The target was a DNA-binding protein from Microbacteriaceae, possibly just one domain of it. The site comprised its N-terminal strand (T3 to L7), the following loop (D8 to T11) and a helical face including A53, A57, L60 and N61.

Target: MSTTVTLDRLTYPVTEVIRISGLSRSEVYRRVKTGDLDSIRVGAKSGKIAVPAAALAKLLNGTTND

The starting binder was an antibody Fv: VH: QVQLQESGPGLVKPSETLSLTCTVSGGSHSISNYYLGWIRQPPGKGLEWIGSIAGLDNTNYNPSLKSRVTISVDTSKNQFSLKMNSMTAADTAVYYCAREMLVLTFSDGPQLSFALDYWGQGTLVTVSS VL: QSALTQPPSVSGAPGQRVAISCTGSSADSGDDIIAHWYQQLPRTAPKLLIYGNSNRPSGVPDRFSGSQSGTSASLVITGLQPEDEADYFCQSNLGGGTIKVFGTGTKVTVL

The predicted pose of the binder on its target:
């Protein structure tokens, strides 16, 4: 049985990553800090963290009970 | 909910350049955060993907059309555009803009595919002298 | 660029079952097909009917179903209705998702 997820945007804010992945806020930020979840900053250096769709896809594969 | 609407001329002379614009409305995000594409359908025939754009400038084109197609985005107007050079009678078709949706299937690792989840109503472009 | 092959037409009486095949000759690296299906009613734009082989968007009746086996996908319509008379297209991807390929299209006729 395969799981299907749809992503209609190029990037996702951390709040959406939390909702979609089911991970806690602290766990998402931990993975961003360690580089286990690729991310970019949107705007200036104090800009918000955004997670590219491809990185979110990789995260979701790992959280689907691998 | 996202809505797409094509606009542009219905008649183009042979050898001229087609220029179409798609207005994207009803969404809660900037157009630069969507996957978007152009598709065409000659009268009574099948669908042909022309090209896609992700963000501002990440384009992919149908290899058979690549030499004469340009897709671009204008975020200030929530529009993206198609230009196609050197039009011929074979290019007569209904032209659609659409939003793409990344579809992820997990069985033995992730498999990526794109579907077209919202379509404009289409605009007929006739190439005639 | 290869098109995905579909039968040109299928037909059935109201209430019957019809099936439409979608077969790729150019699937990436022997991967199983991931097919999406579109319904195009006369003189209208295509509408997403099935995505990821078997998923129905909101508003699509459960008499529409999809499946795959290897490089082939299938759309099944059960309980065929007169309003199902339309063209149906499958679509898949090549080049890691950068290329979109449509099927040749199938006209469904309700007798």
């Amino acid at each position: 049985m395969s799981t299907t997820v749809t992503l209609d945007r190029l990037t996702y804010p951390v709040t959406e990553v939390i909702r979609i992945s089911g991970l806690s806020r602290s766990e998402v930020y931990r993975r961003v800090k360690t580089g286990d979840l690729d991310s970019i900053r949107v705007g200036a250096k104090s800009g918000k963290i955004a997670v590219p769709a491809a990185a979110l896809a990789k995260l979701l594969n790992g959280t689907t009970n691998d | 909910q996202v809505q797409l609407q094509e606009s542009g001329p219905g008649l183009v002379k042979p050898s001229e350049t087609l220029s179409l614009t798609c207005t994207v409305s009803g969404g809660s995000h900037s157009i630069s955060n969507y996957y978007l594409g152009w598709i065409r359908q000659p009268p009574g025939k099948g669908l042909e993907w022309i090209g896609s754009i992700a963000g501002l400038d990440n384009t992919n084109y149908n290899p058979s059309l690549k030499s004469r197609v340009t897709i671009s985005v204008d975020t200030s107007k929530n529009q993206f555009s198609l230009k196609m050079n050197s039009m011929t009678a074979a290019d007569t078709a209904v032209y659609y803009c659409a939003r793409e949706m990344l579809v992820l299937t997990f069985s033995d690792g992730p498999q990526l595919s794109f579907a077209l989840d919202y379509w404009g109503q289409g605009t007929l472009v006739t190439v005639s002298s | 660029q290869s098109a995905l092959t579909q039968p040109p037409s299928v037909s059935g009486a109201p209430g019957q079952r019809v099936a439409i095949s979608c077969t790729g000759s150019s699937a990436d690296s022997g991967d199983d097909i991931i097919a999406h299906w579109y319904q195009q009613l006369p003189r209208t734009a295509p509408k997403l009917l099935i995505y990821g082989n078997s998923n129905r968007p909101s508003g699509v009746p459960d008499r529409f179903s999809g499946s795959q086996s290897g490089t082939s996908a299938s759309l099944v319509i059960t309980g065929l209705q007169p309003e199902d008379e339309a063209d149906y297209f499958c679509q898949s991807n090549l080049g890691g998702g950068t290329i979109k390929v449509f099927g040749t299209g199938t006209k469904v006729t309700v007798l």

Its CDR-H3 paired with the target strand through backbone hydrogen bonds, CDR-H1 met the loop, and VH R99 formed a salt bridge with target D8. Numbering is sequential along each chain, and residues without a VH or VL label belong to the target.

All complexes here were modelled, and all binding outcomes are predictions rather than measurements. Each mutant was built from and compared with the best design so far, the incumbent.

## Mutant 1: VH Y35H, G55F, G109D

VH Y35 lay against target D8, R9 and L10, while VH G55 and G109 only grazed L10 and N61, respectively. The modelled interaction got much weaker, and no reliable complex emerged. A smaller, more polar ring may have covered the loop poorly, or side chains replacing the glycines may have crowded it or strained the binder.

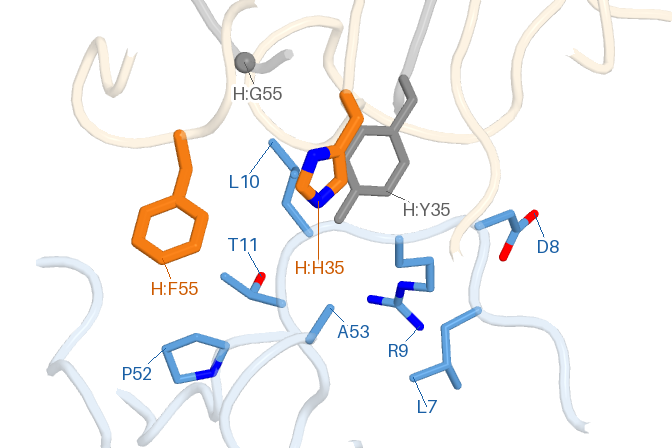
VH Y35H and G55F near target D8, R9 and L10, with old side chains gray, new ones orange and target residues blue. Each close-up shows one of several predicted models, with close polar atoms joined by dashes; the text follows the consensus of the predictions, so the two can differ.

## Mutant 2: VH L102F, F106I

Both old residues made backbone hydrogen bonds to the target strand. The side chain of VH L102 rested on L7, and that of VH F106 on V5, L60 and N61. The pair was predicted to impair binding, and its placement was uncertain. Both replacements were hydrophobic, which suggests that shape mattered too.

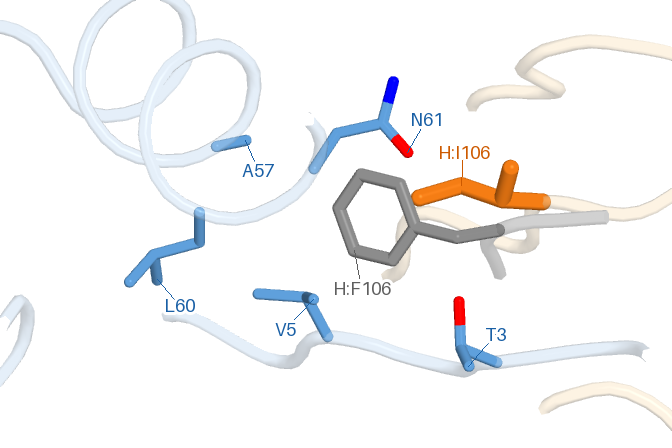
VH F106I beside target V5, L60 and N61.

## Mutant 3: VH H29V, Y35G, L102Y, F106E

VH H29 hydrogen-bonded to target R9, VH Y35 covered the loop, and VH L102 and F106 held the strand. This mutant came out far behind in the prediction, with no dependable structure. Losing the tyrosine ring and putting a charge beside nonpolar V5 and L60 were both plausible costs.

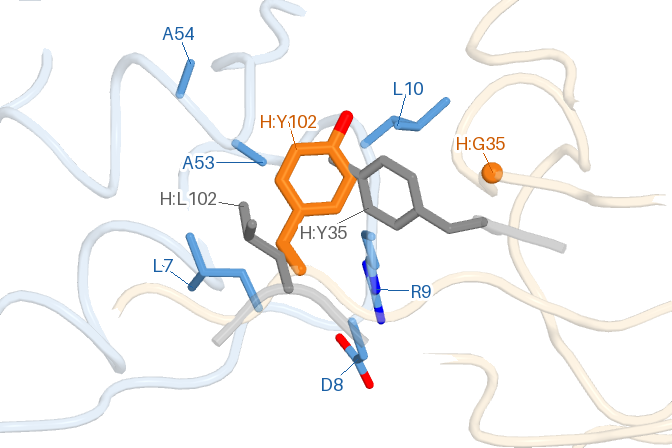
VH L102Y and Y35G around target L7, D8, R9 and L10.

## Mutant 4: VH N33W, G55L, F106S and VL Y51S

VH N33 hydrogen-bonded to target L10 and T11, with VH G55 nearby. VH F106 reached the helix, and VL Y51 leaned on T4 and T6. The mutant underperformed badly in silico and found no convincing position. Swapping aromatic rings for serines probably stripped useful surface, though the added bulk near L10 was also suspect.

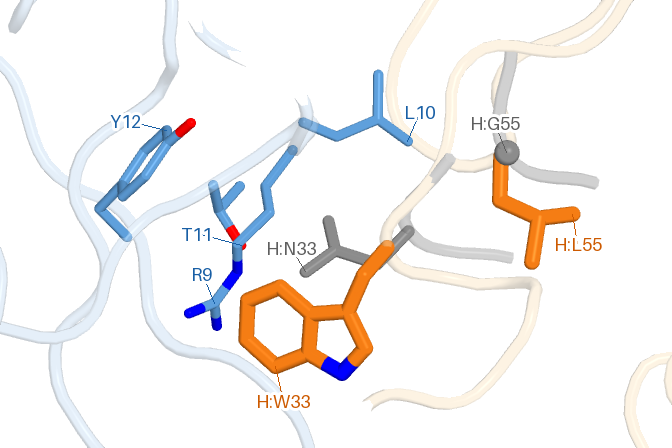
VH N33W and G55L near target R9, L10 and T11.

## Mutant 5: VH N33S, Y35V, L102G

VH N33 and Y35 engaged the target loop, and VH L102 sat on L7. Shrinking them together was expected to hurt. The complex could not be modelled reliably, but smaller side chains would presumably have left L7 to L10 less well covered.

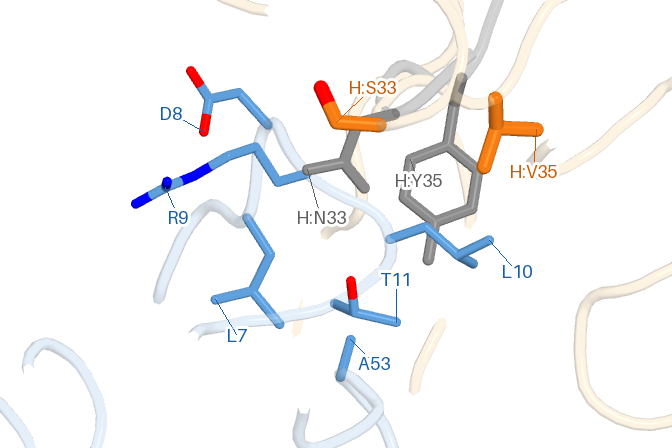
VH N33S and Y35V alongside target D8 through T11.

## Mutant 6: VH Y35W, T105V, D117Q

VH Y35 touched the target loop, VH T105 brushed S2 to T4, and VH D117 sat close to the similarly charged D8. The modelled interaction got stronger, making this the incumbent.

VH W35 kept the loop contacts and reached A53, and VH Y34 gained D8, although VH N33 lost some hydrogen bonds. VH V105 remained peripheral, while VH Q117 removed the like-charge pairing. Broader coverage, reduced repulsion or both could explain the gain.

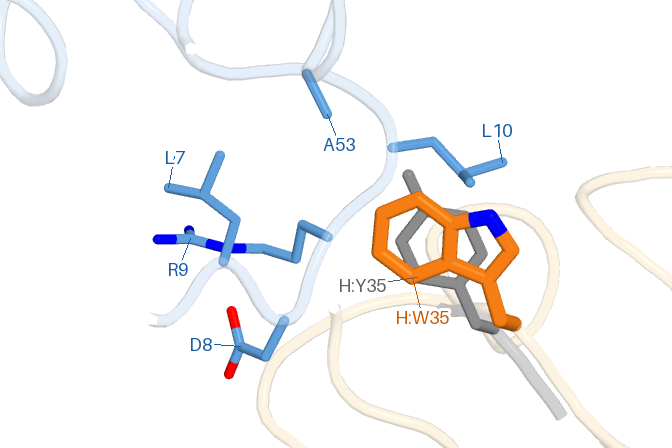
VH Y35W with target D8, R9, L10 and A53.

## Mutant 7: VH Y34R, V103S and VL G52I, N55W

VH Y34 rested against target D8 and R9. VH V103 and VL G52 skimmed the strand, and VL N55 hydrogen-bonded to T4. The combination came out behind in the prediction.

VH R34 formed a salt bridge with D8 but also approached the positive R9. VH S103 hydrogen-bonded to T6 and VL I52 met T4, while VL W55 lost touch with the target. Nonpolar contacts with V5, L7 and L10 also disappeared, perhaps outweighing the new polar ones.

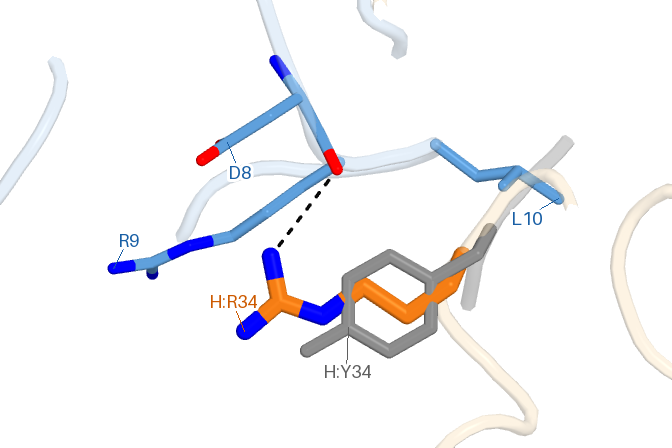
VH Y34R next to target D8, R9 and L10.

## Mutant 8: VH L104W, F106V and VL N55Y

VH L104 nestled among target V5, L7 and A57, VH F106 spanned strand and helix, and VL N55 bonded to T4. Predicted binding was essentially unchanged, so the incumbent stayed.

VH W104 lay against A54 and A57, VH V106 still touched N61, and VL Y55 met T4 without the hydrogen bond. The backbone pairing survived, which may explain why fewer side-chain contacts were tolerated.

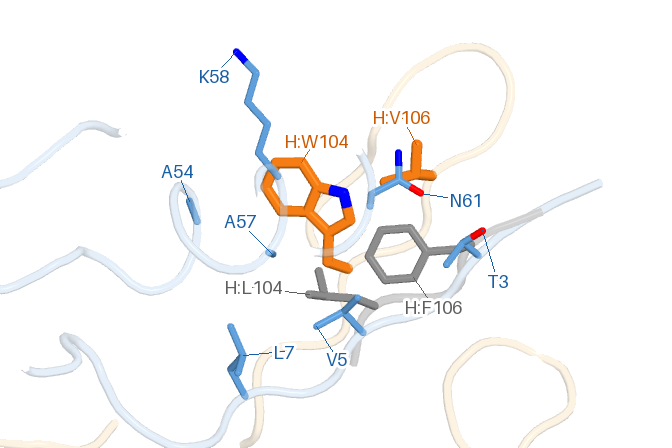
VH L104W and F106V among target V5, A54, A57 and N61.

## Mutant 9: VH L102R, V105S, F106H, G109D

VH L102 and F106 covered nonpolar parts of the site, while VH V105 and G109 made only glancing contact. These changes were predicted to impair binding severely, and no trustworthy complex resulted. Charged and polar groups likely suited the surface around target V5 and L7 poorly.

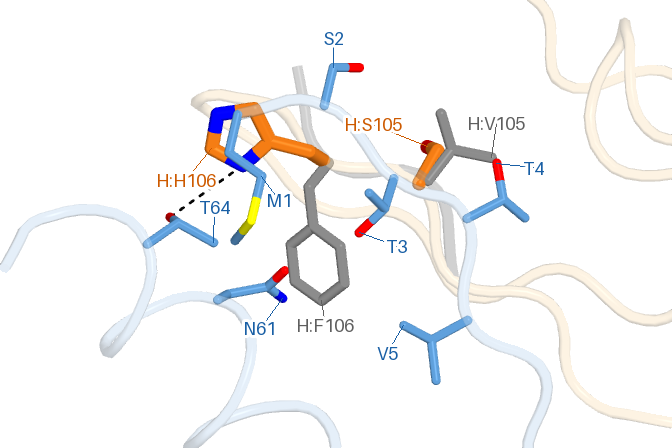
VH F106H and V105S near target T3, V5 and N61.

## Mutant 10: VH P110Y and VL D31K

VH P110 touched target N61, and VL D31 had no lasting contact. This mutant outperformed in silico and became the incumbent.

VH Y110 extended along the helix to A57 and K58 as well as N61. That added coverage was the likelier cause, since VL K31 stayed off the target, though an indirect effect of the charge reversal remained possible.

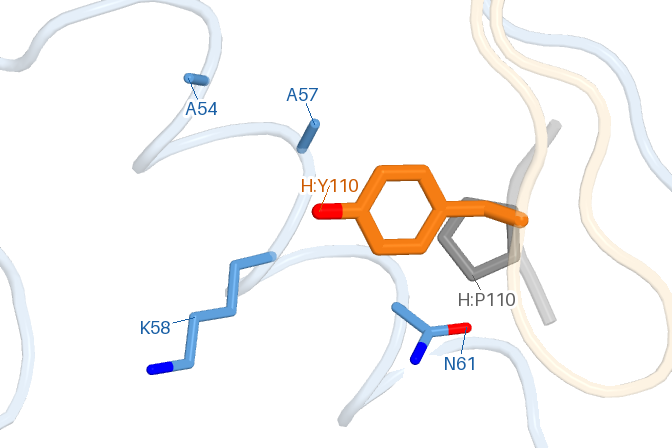
VH P110Y against target A57, K58 and N61.

## Mutant 11: VH L102T, L104F, F106L

The original VH residues paired with the target strand and together covered V5, L7, A57 and L60. The modelled interaction got far weaker, leaving the binder's position unresolved. Because VH 104 and 106 had tolerated other hydrophobic residues in mutant 8, suspicion fell mainly on VH L102T, without proof.

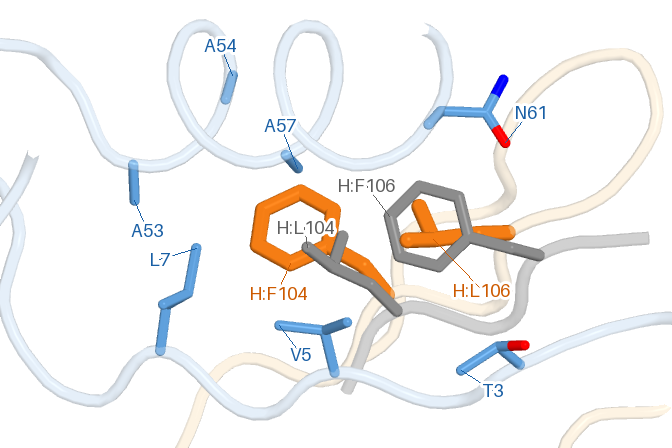
VH F106L and L104F near target V5, L7, A57 and N61.

## Mutant 12: VH L102E, Y110E and VL G52V

VH L102 lay on target L7, VH Y110 followed the helix, and VL G52 grazed T4. The set was expected to hurt greatly, and its binding mode was unclear. Burying a carboxylate against L7 would be costly, as might placing another beside A57.

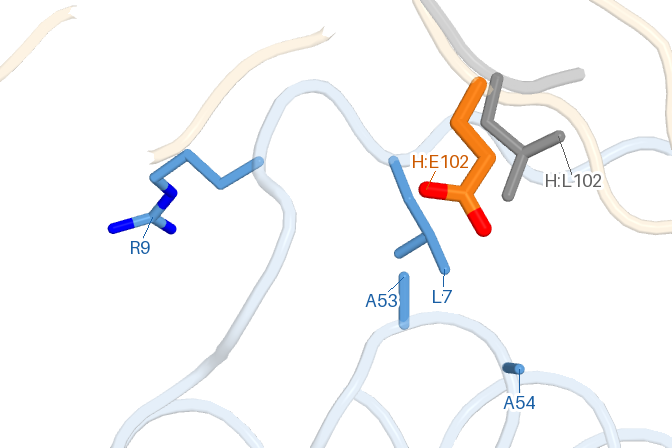
VH L102E, overlaid on the earlier design's pose, near target L7, R9 and A53.

## Mutant 13: VH L56S, Y110M, L112E and VL G95D

Of these residues, only VH Y110 consistently touched the target, at A57, K58 and N61. The mutant came out ahead in the prediction and took over as incumbent.

VH M110 kept A57 and N61, VH E112 brushed A57, and VH F106 gained T64. VH S56 and VL D95 stayed clear of the target. Flexible methionine may have let CDR-H3 settle better, but the contacts did not clearly explain the gain.

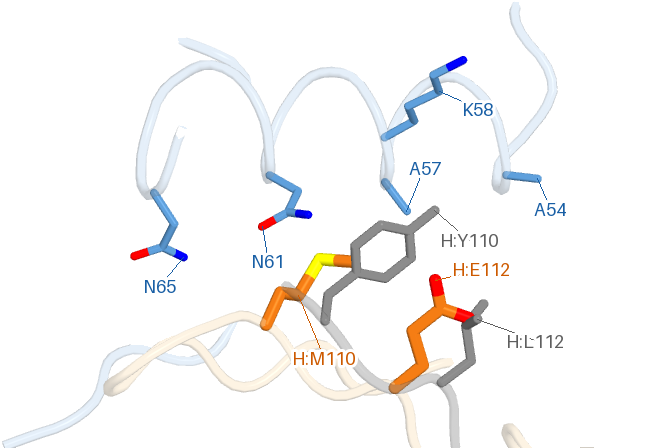
VH Y110M and L112E by target A57, K58 and N61.

## Mutant 14: VH S32T, A54L, L102I

VH S32 skimmed target L10, VH A54 sat against it, and VH L102 held L7. Modest as the changes looked, they were predicted to impair binding sharply, with no credible complex. Leucine may have overfilled the space beside L10, or isoleucine's branching may have fitted L7 poorly.

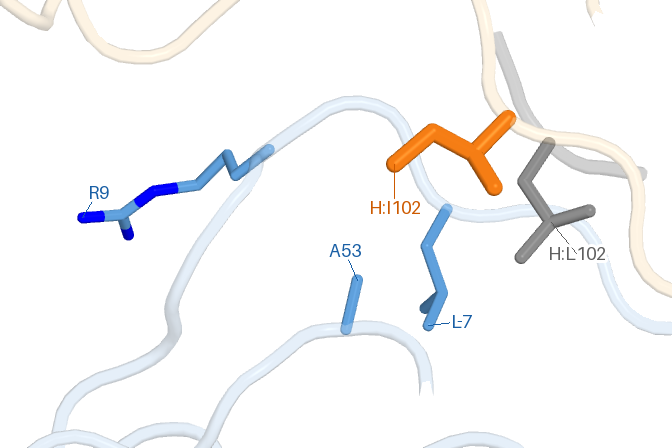
VH L102I beside target L7, R9 and A53.

## Mutant 15: VH H29W, G109H

VH H29 hydrogen-bonded to target R9, and VH G109 now grazed N65. The mutant ran about level in silico and was not kept. Neither new residue held a contact, suggesting that the histidine's bond to R9 was dispensable.

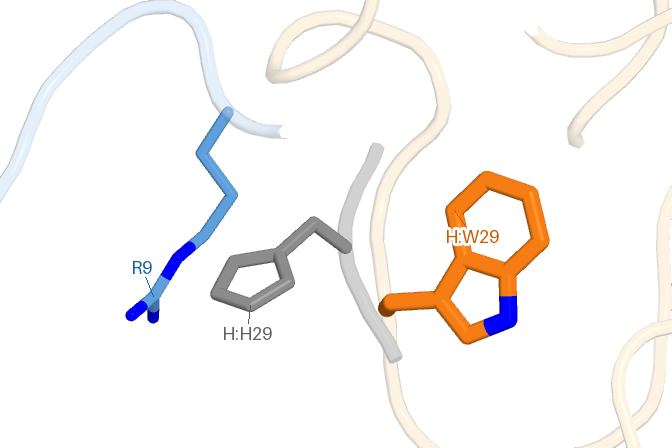
VH H29W near target R9.

## Mutant 16: VH L104Y and VL N55Y

VH L104 contacted target V5, L7 and A57, while VL N55 hydrogen-bonded to T4. The modelled interaction got weaker.

VH Y104 kept its backbone bond to V5, but its ring lay on the helix and hydrogen-bonded to the A54 backbone. VH W35 lost D8, R9 and A53, and VL Y55 touched T4 without bonding. Since VL N55Y also appeared in the neutral mutant 8, displacement of VH W35 by the new VH tyrosine seemed the likelier problem.

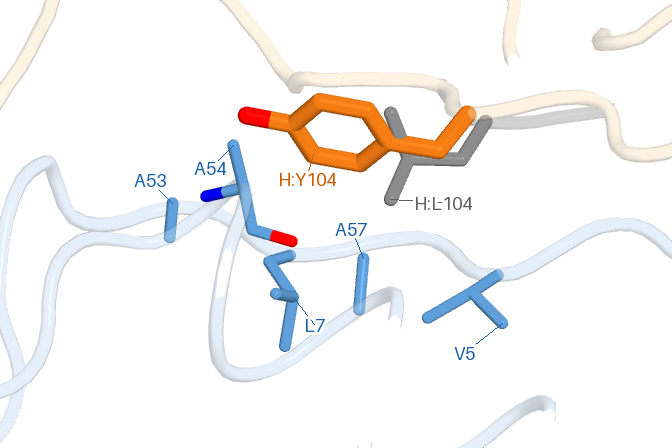
VH L104Y, with the old binder overlaid on the new pose, near target V5, A53, A54 and A57.

## Mutant 17: VH Y34L, W35Y and VL I34V, N93D

VH Y34 and W35 covered the target loop, the latter also reaching A53, while both VL residues stood apart. Predicted binding held about steady, and the incumbent remained.

VH L34 touched the loop only lightly and VH Y35 lost A53, but VH N33 regained hydrogen bonds to L10 and T11. These shifts may have cancelled out, hinting that tryptophan alone did not explain mutant 6.

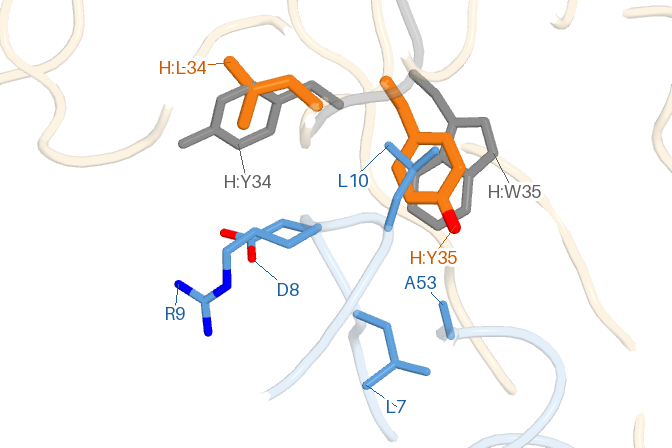
VH W35Y and Y34L around target D8, R9, L10 and A53.

## What the predictions favored

The best design was mutant 13, with a confidently modelled interface and far stronger predicted binding than the start. It carried VH Y35W, L56S, T105V, P110M, L112E and D117Q, plus VL D31K and G95D.

Final sequence: VH: QVQLQESGPGLVKPSETLSLTCTVSGGSHSISNYWLGWIRQPPGKGLEWIGSIAGSDNTNYNPSLKSRVTISVDTSKNQFSLKMNSMTAADTAVYYCAREMLVLVFSDGMQESFALQYWGQGTLVTVSS VL: QSALTQPPSVSGAPGQRVAISCTGSSADSGKDIIAHWYQQLPRTAPKLLIYGNSNRPSGVPDRFSGSQSGTSASLVITGLQPEDEADYFCQSNLDGGTIKVFGTGTKVTVL

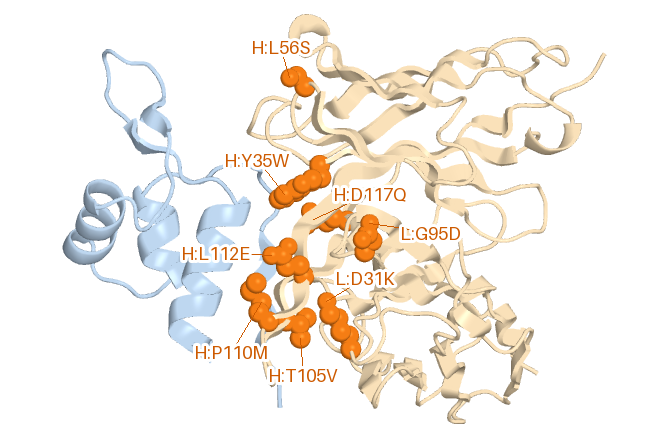
The final complex, with the target pale blue, the binder pale orange and side chains differing from the start as orange spheres.

The predictions favored backbone pairing of VH 102, 104 and 106 with target L7, V5 and T3, supported by hydrophobic side chains. Leucine was safest at VH 102: every mutant replacing it fell behind, although none changed it alone. VH L104 and F106 bridged strand and helix, with some tolerance for other nonpolar shapes, and methionine or tyrosine at VH 110 covered A57 and N61.

At the target loop, the models favored a large aromatic at VH 35, the retained VH R99 salt bridge to D8 and, tentatively, a neutral VH 117. VL Y51 and N55 supported the strand around T4. The features to avoid, inferred from combined changes, were charge against the V5 and L7 patch, small residues at VH 35, extra bulk at VH 54 or 55 beside L10, and new hydrogen bonds gained at the expense of existing packing.